Designing a nanobody against the fibronectin type-III domain of LRIT1

How does a binder grip a surface where hydrophobic side chains lie among polar groups and exposed loop backbone? Covering nonpolar atoms is generally favorable, but burying a polar group without a partner carries a cost. This is the problem posed by our site on the fibronectin type-III domain of human leucine-rich repeat, immunoglobulin-like domain and transmembrane domain-containing protein 1 (LRIT1). All structures and binding effects here are computed, and none is measured.

Target sequence: MVRSVKVVGDTYHSVSLVWKAPQAKNTTAFSVLYAVFGQHSMRRVIVQPGKTRVTITGLLPKTKYVACVCVQGLVPRKEQCVIFSTNEV

Starting nanobody: QVKLEESGGGSVQAGGSLRLSCAASGHTIRNYVVGWFRQVPGKEREGVARIDTSDGSTWYADSVRDRFTISQDNAKNTVYLQMNSLKLEDTAIYYCTLGLSFGRGDSPLFVVWGQGTQVTVSS

Here is the predicted structure of the unmutated complex.
């Protein structure tokens, strides 16, 4: 179960996220879902098994986003999501 | 593994009614938002209606307000869209979606989408 999703770094066009998955098997992949806050469309990044961090690039500057992390194939819960803003250029 | 299956679409004369169903499998709808979008070919999808299954609150697009009703049956893991007084402009592919709400006034983040069901309204 994915928990403790946190932002550990951001720039004007990127964010780095970390999480914990203490009972995940070594074959468990993760979905990282993100969108501009307030928009319905989202993008998905699949994170390989054994990794509990990701850097998402190509983000708009000075923009509010939501990002969620869950086990691949599941739907995230609100507690698995973080809201953040990218920096100015 | 999470799937949404729409049903109840079809052809109907203007002024008629249809009831769409969205059955979720592999995941509960409780404490999520279930919504309906529609799309006419060549246009962007537009939101039609949604229900927050945690408290029963609803939202409707102005174009369908007072004609469409969204409801939930948590025991059947299903959401319904009752469409009354159908108009030619309601012709579209209707998509069910499951997502998260982060507060009143915020757009939900929609994660899972169904394959869509065609609704055709004729004169």
């Amino acid at each position: 179960m994915v928990r403790s999703v946190k932002v550990v770094g951001d720039t004007y066009h990127s964010v780095s996220l970390v999480w914990k998955a203490p009972q995940a098997k070594n074959t468990t992949a993760f979905s990282v879902l993100y969108a501009v806050f307030g928009q319905h469309s989202m993008r998905r990044v699949i994170v390989q098994p054994g990794k509990t961090r990701v850097t998402i690039t190509g983000l708009l500057p000075k923009t509010k986003y939501v990002a969620c992390v869950c086990v691949q194939g599941l739907v995230p819960r609100k507690e698995q999501c973080v809201i953040f803003s990218t920096n100015e250029v | 593994q999470v799937k949404l299956e729409e049903s109840g679409g079809g052809s109907v004369q203007a002024g008629g009614s249809l009831r769409l169903s969205c059955a979720a499998s592999g995941h509960t709808i409780r404490n999520y938002v279930v919504g309906w979008f529609r799309q006419v070919p060549g246009k962007e999808r537009e939101g039609v209606a949604r229900i927050d299954t945690s408290d029963g609150s609803t939202w409707y697009a102005d174009s369908v307000r007072d004609r469409f009703t969204i409801s939930q049956d948590n025991a059947k893991n299903t959401v319904y869209l009752q469409m009354n007084s159908l108009k030619l402009e309601d012709t579209a592919i209707y998509y069910c979606t499951l997502g998260l709400s982060f507060g009143r006034g915020d757009s939900p983040l929609f994660v899972v989408w169904g394959q869509g069901t065609q609704v055709t309204v004729s004169s």

Residues are numbered sequentially along each chain, with no antibody numbering scheme. The target's strands contribute L33, V66, C81 and I83, while its loops supply the stretch from F37 to M42 and another from V75 to K78. The nanobody meets them mainly through CDR3, where every mutation below lies. Each candidate is made from, and compared with, the best design so far, called the reference.

Candidate 1. P108->L is expected to leave affinity about the same. The backbone of binder P108 hydrogen-bonds to target H40, whereas leucine only grazes target Q39 and H40. A few other contacts shift too, and the lost bond appears dispensable. The starting design remains the reference.

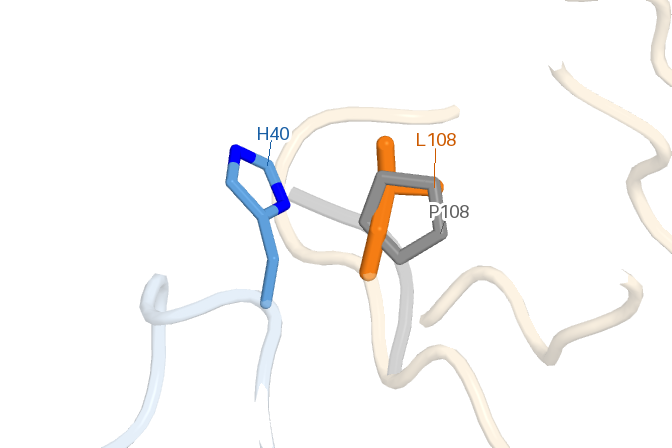
P108->L beside target H40, with the old side chain in gray, the new one in orange and the target in blue. Each close-up shows one of several predicted models, with close polar atoms joined by dashes; the text goes by what most predictions agree on, which may be fewer bonds.

Candidate 2. Together, D106->S and S107->L make little difference to predicted affinity. Serine at 106 rests on target F37 as aspartate did. Leucine at 107 still lies against target G38 but lacks serine's hydrogen bond to its backbone. The pair is tolerated without benefit and is not kept.

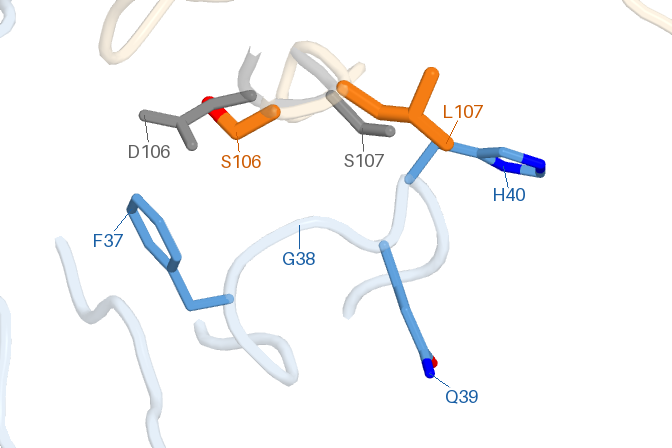
D106->S and S107->L near target F37, G38, Q39 and H40.

Candidate 3. With V112->N, no appreciable change in affinity is expected. Valine hardly reaches target V75, and asparagine sits against it. A polar amide probably gains little from a hydrocarbon neighbor, and the reference stands.

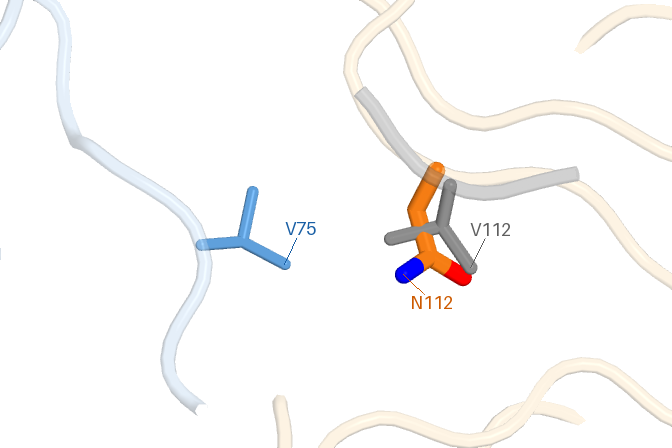
V112->N beside target V75.

Candidate 4. F110->V is expected to enhance affinity. Both residues contact target H40, but with valine the two backbones also form a hydrogen bond. Elsewhere, binder L100 gains target K78 and binder F102 gains K78 and I83, although contacts with target G38 and L33 lapse. The smaller side chain may let the loop settle closer to the target. This candidate becomes the reference.

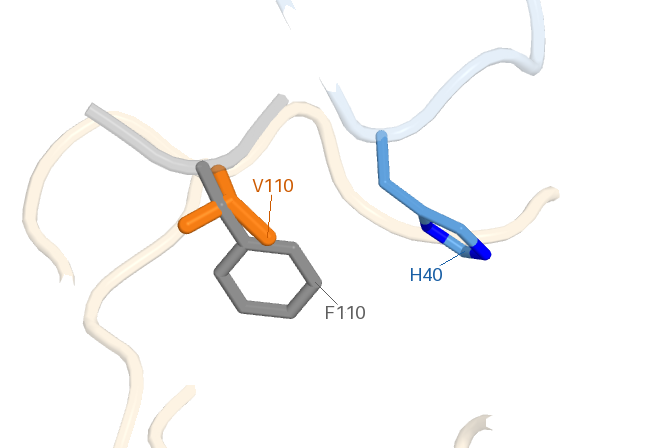
F110->V beside target H40.

Candidate 5. Predicted affinity rises with V111->F. In the reference, valine touches target M42, V75 and P76. Phenylalanine keeps the last two and exchanges M42 for L33, while binder Y32 gains packing against P76 and a few other contacts drop away. The ring plausibly spans the hydrophobic surface between strand and loop more fully. The mutation joins V110 in the new reference.

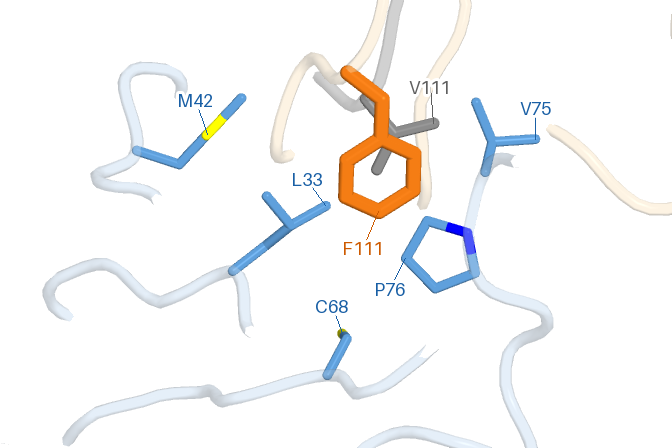
V111->F among target L33, M42, V75 and P76.

Candidate 6. L100->F is expected to reduce affinity sharply. Leucine lies along target R77 and K78, and phenylalanine keeps both while adding C81. Binder F102 meanwhile trades target K78 for I83. These contacts do not explain so large a loss, though the rigid ring may crowd its neighbors. Leucine stays.

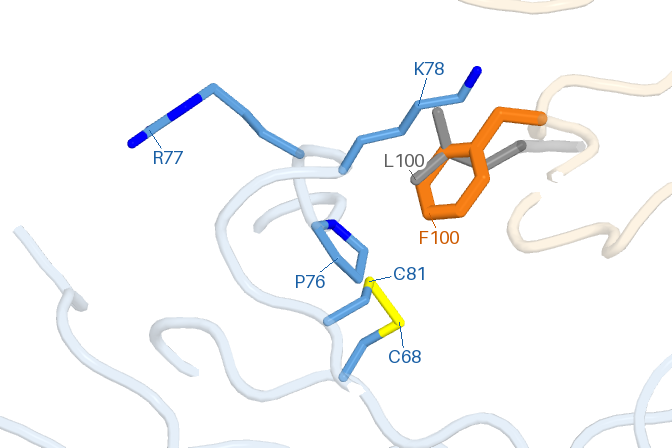
L100->F near target R77, K78 and C81.

Candidate 7. Expected affinity is essentially unchanged by R104->S. Neither residue makes a lasting contact with the target, so this positive charge seems to contribute little. The reference keeps arginine.

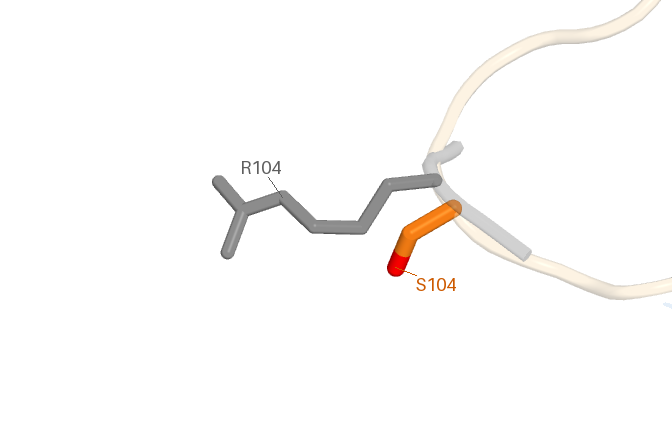
R104->S, with no target residue close enough to be drawn.

Candidate 8. S101->T is predicted to be roughly neutral for affinity. Both residues hydrogen-bond to target K78 through their own backbone, which probably explains why an extra methyl group matters little. Binder L100 loses its contact with target R77 at no evident cost. Serine is retained.

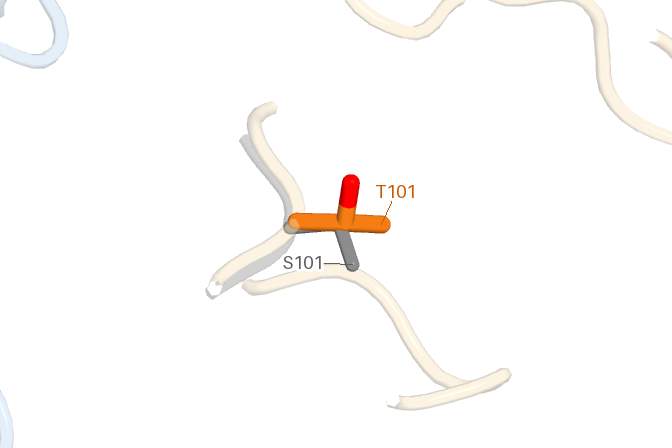
S101->T, with no target residue near enough to appear.

Candidate 9. A large reduction in affinity is expected from L98->A. Leucine presses against target V75, and alanine makes no sustained target contact. Shortening the side chain likely leaves a hydrophobic gap and may also remove support for CDR3. The mutation is discarded.

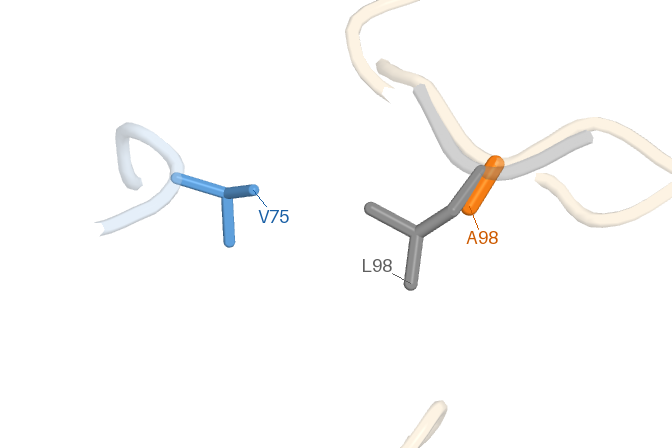
L98->A beside target V75.

Candidate 10. Combining L98->F with D106->V is expected to enhance affinity. Phenylalanine at 98 maintains leucine's contact with target V75. At 106, aspartate lies against target G38, whereas valine meets the ring of target F37. Fuller coverage of V75 and a nonpolar partner for F37 are both plausible reasons, but neither mutation is tested alone, so the credit cannot be divided. Both enter the reference.

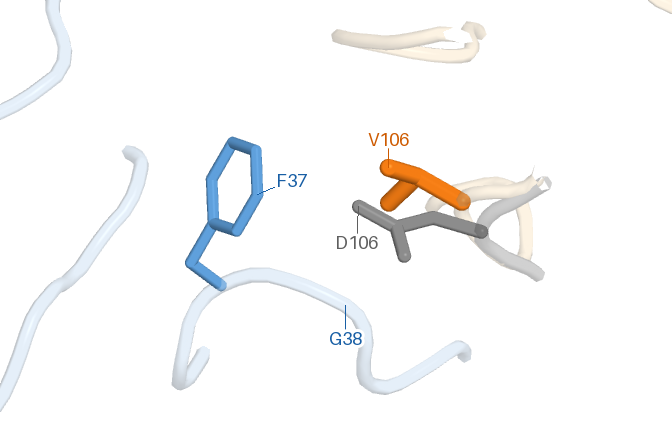
D106->V beside target F37 and G38.

Candidate 11. S107->T leaves predicted affinity about where it was. Serine now only brushes target G38 and H40, while threonine makes firmer contact with H40. That addition seems too small to matter and is not adopted.

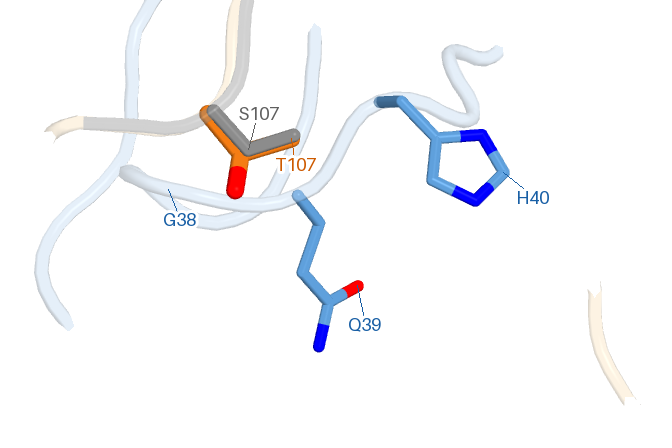
S107->T near target G38, Q39 and H40.

Candidate 12. The reversal F111->V is expected to reduce affinity. Valine keeps target V75 and P76 but no longer reaches L33, and a new contact between binder L100 and target P76 does not compensate. Together with candidate 5, this supports the inference that reaching L33 matters. Phenylalanine stays.

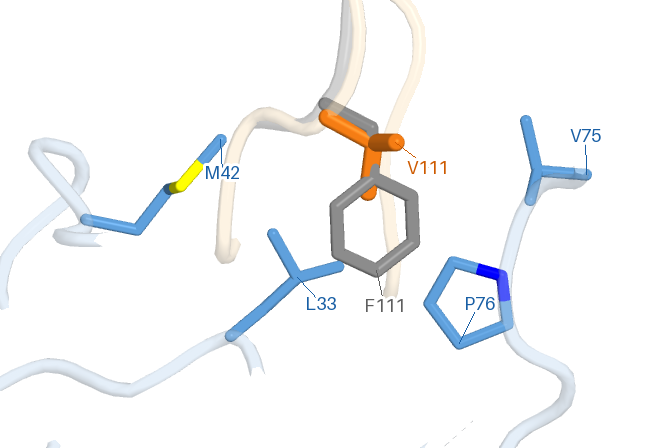
F111->V among target L33, M42, V75 and P76.

Candidate 13. Affinity is expected to fall with F102->I. Phenylalanine contacts target F37, V66, K78, C81 and I83, of which isoleucine keeps only F37 and V66. The backbone hydrogen bond from binder S101 to target K78 also disappears. Binder L109 and F111 pick up target V66 and M42, respectively, but a branched side chain seems unable to replace the broad ring. The reference is unchanged.

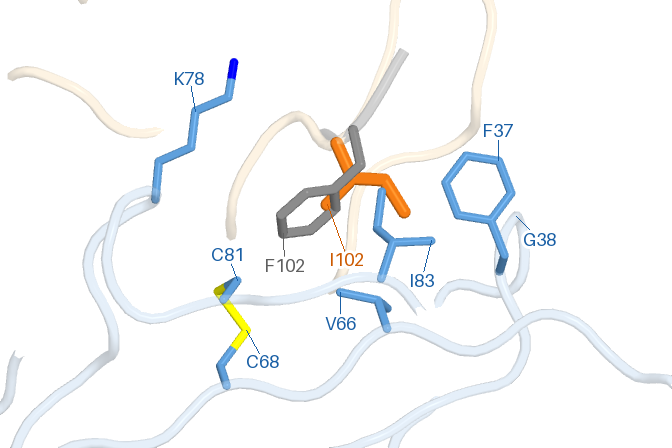
F102->I among target F37, V66, K78, C81 and I83.

Candidate 14. F102->M lowers predicted affinity. Of the ring's partners, methionine holds only target F37. Again binder S101 loses its bond to target K78, and binder L109 and F111 gain the same contacts. A flexible hydrophobic chain appears insufficient, so phenylalanine is kept.

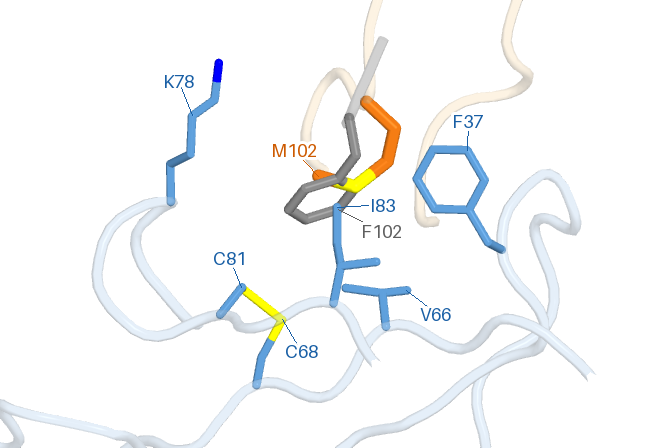
F102->M near target F37, V66, K78, C81 and I83.

Candidate 15. For S107->A, expected affinity hardly moves. Serine skims target G38 and H40, and alanine skims only G38. The hydroxyl seems to do little here, and the reference stands.

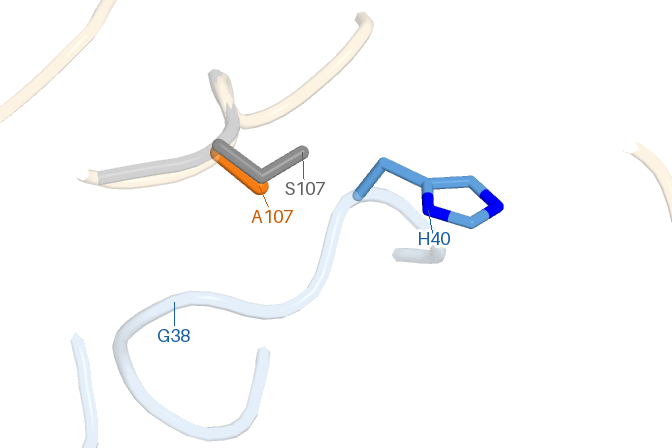
S107->A near target G38 and H40.

Candidate 16. The pair S107->T and L109->P is expected to have little effect on affinity. Threonine again meets target H40, and proline takes over leucine's contact with target M42, which binder F111 now also touches. The loop appears to accommodate proline's constrained backbone, but neither mutation is carried forward.

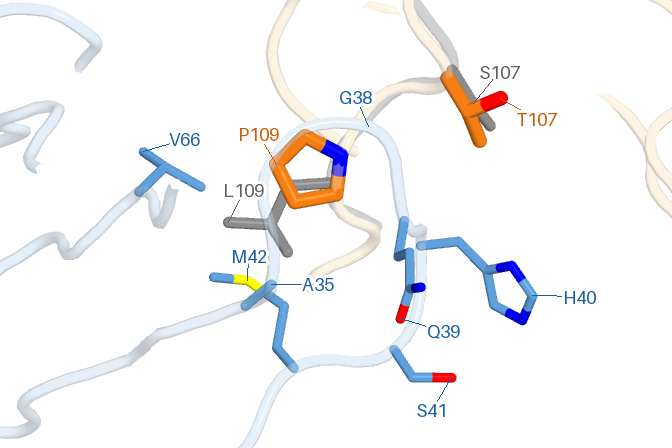
S107->T and L109->P near target G38, H40 and M42.

Candidate 17. F102->Y is expected to reduce affinity. Tyrosine preserves the contacts with target F37, V66, K78 and I83 but loses C81. Binder L100 lets go of target R77, while binder L109 and F111 again gain V66 and M42. Because the S101 hydrogen bond survives, its loss cannot explain every decline at this position. The hydroxyl may suit these largely nonpolar surroundings poorly, and phenylalanine remains.

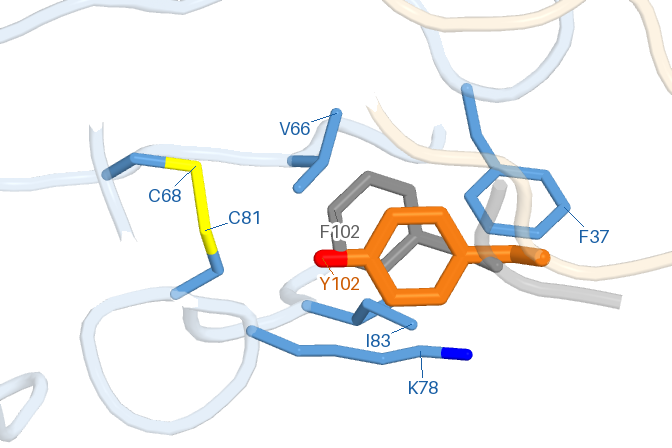
F102->Y among target F37, V66, K78, C81 and I83.

Candidate 18. With F102->K, predicted affinity drops steeply. Lysine retains only target F37 from the ring's contacts and forms a hydrogen bond to the backbone of target Q39. Binder S101 loses its bond to target K78 and binder V106 loses target F37, despite the familiar gains at binder L109 and F111. Abandoning the hydrophobic patch and bringing a positive charge near target K78 probably cost far more than the new bond returns. The mutation is dropped.

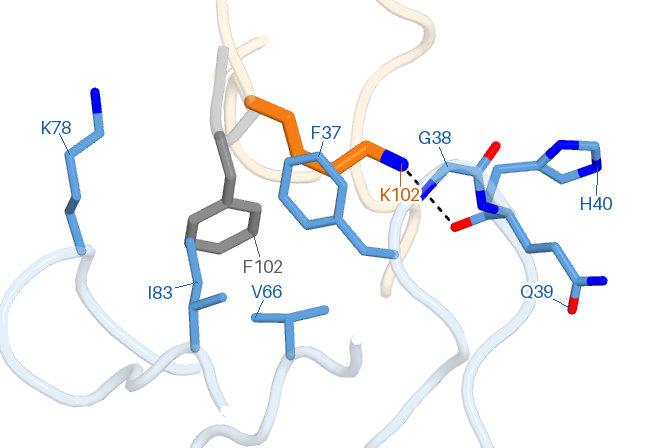
F102->K near target F37, Q39, V66 and K78.

The best design overall is candidate 10, carrying L98->F, D106->V, F110->V and V111->F. It is expected to have much higher affinity than the starting nanobody, and its interface is modelled with confidence.

Final nanobody: QVKLEESGGGSVQAGGSLRLSCAASGHTIRNYVVGWFRQVPGKEREGVARIDTSDGSTWYADSVRDRFTISQDNAKNTVYLQMNSLKLEDTAIYYCTFGLSFGRGVSPLVFVWGQGTQVTVSS

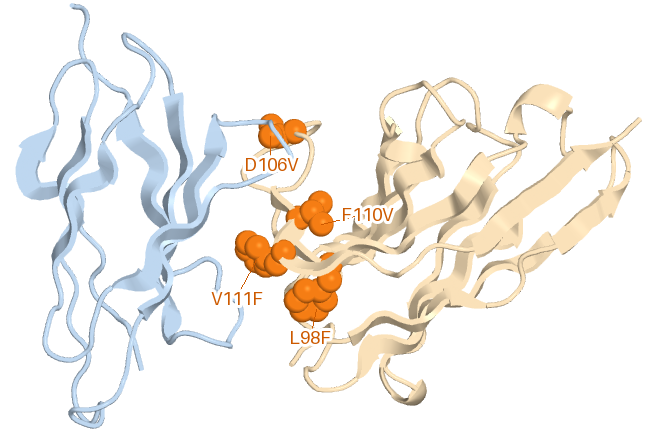
The final complex, with the target in pale blue, the binder in pale orange and the side chains that differ from the start as orange spheres.

What does this target want from a binder? The predictions favor well-fitted hydrophobic side chains in two places. One is the patch around target F37, V66, C81 and I83, best served by phenylalanine at binder 102. The other is around target L33, V75 and P76, where phenylalanine at binder 111 reaches all three and a large hydrophobic residue at 98 covers V75. Binder V2, H27 and Y32 also surround V75, though they are untested. Valine at 106 fits against target F37, but its benefit is predicted only in combination with F98.

The predictions also favor leucine at binder 100, along target R77 and K78, and valine at 110, with its backbone bonded to that of target H40. Binder positions 101, 104, 107, 108, 109 and 112 tolerate the substitutions tried without gaining from them. They argue against adding a ring at 100 or 110, shrinking 98 or 111, and replacing F102 with an aliphatic, hydroxyl-bearing or, above all, positively charged side chain.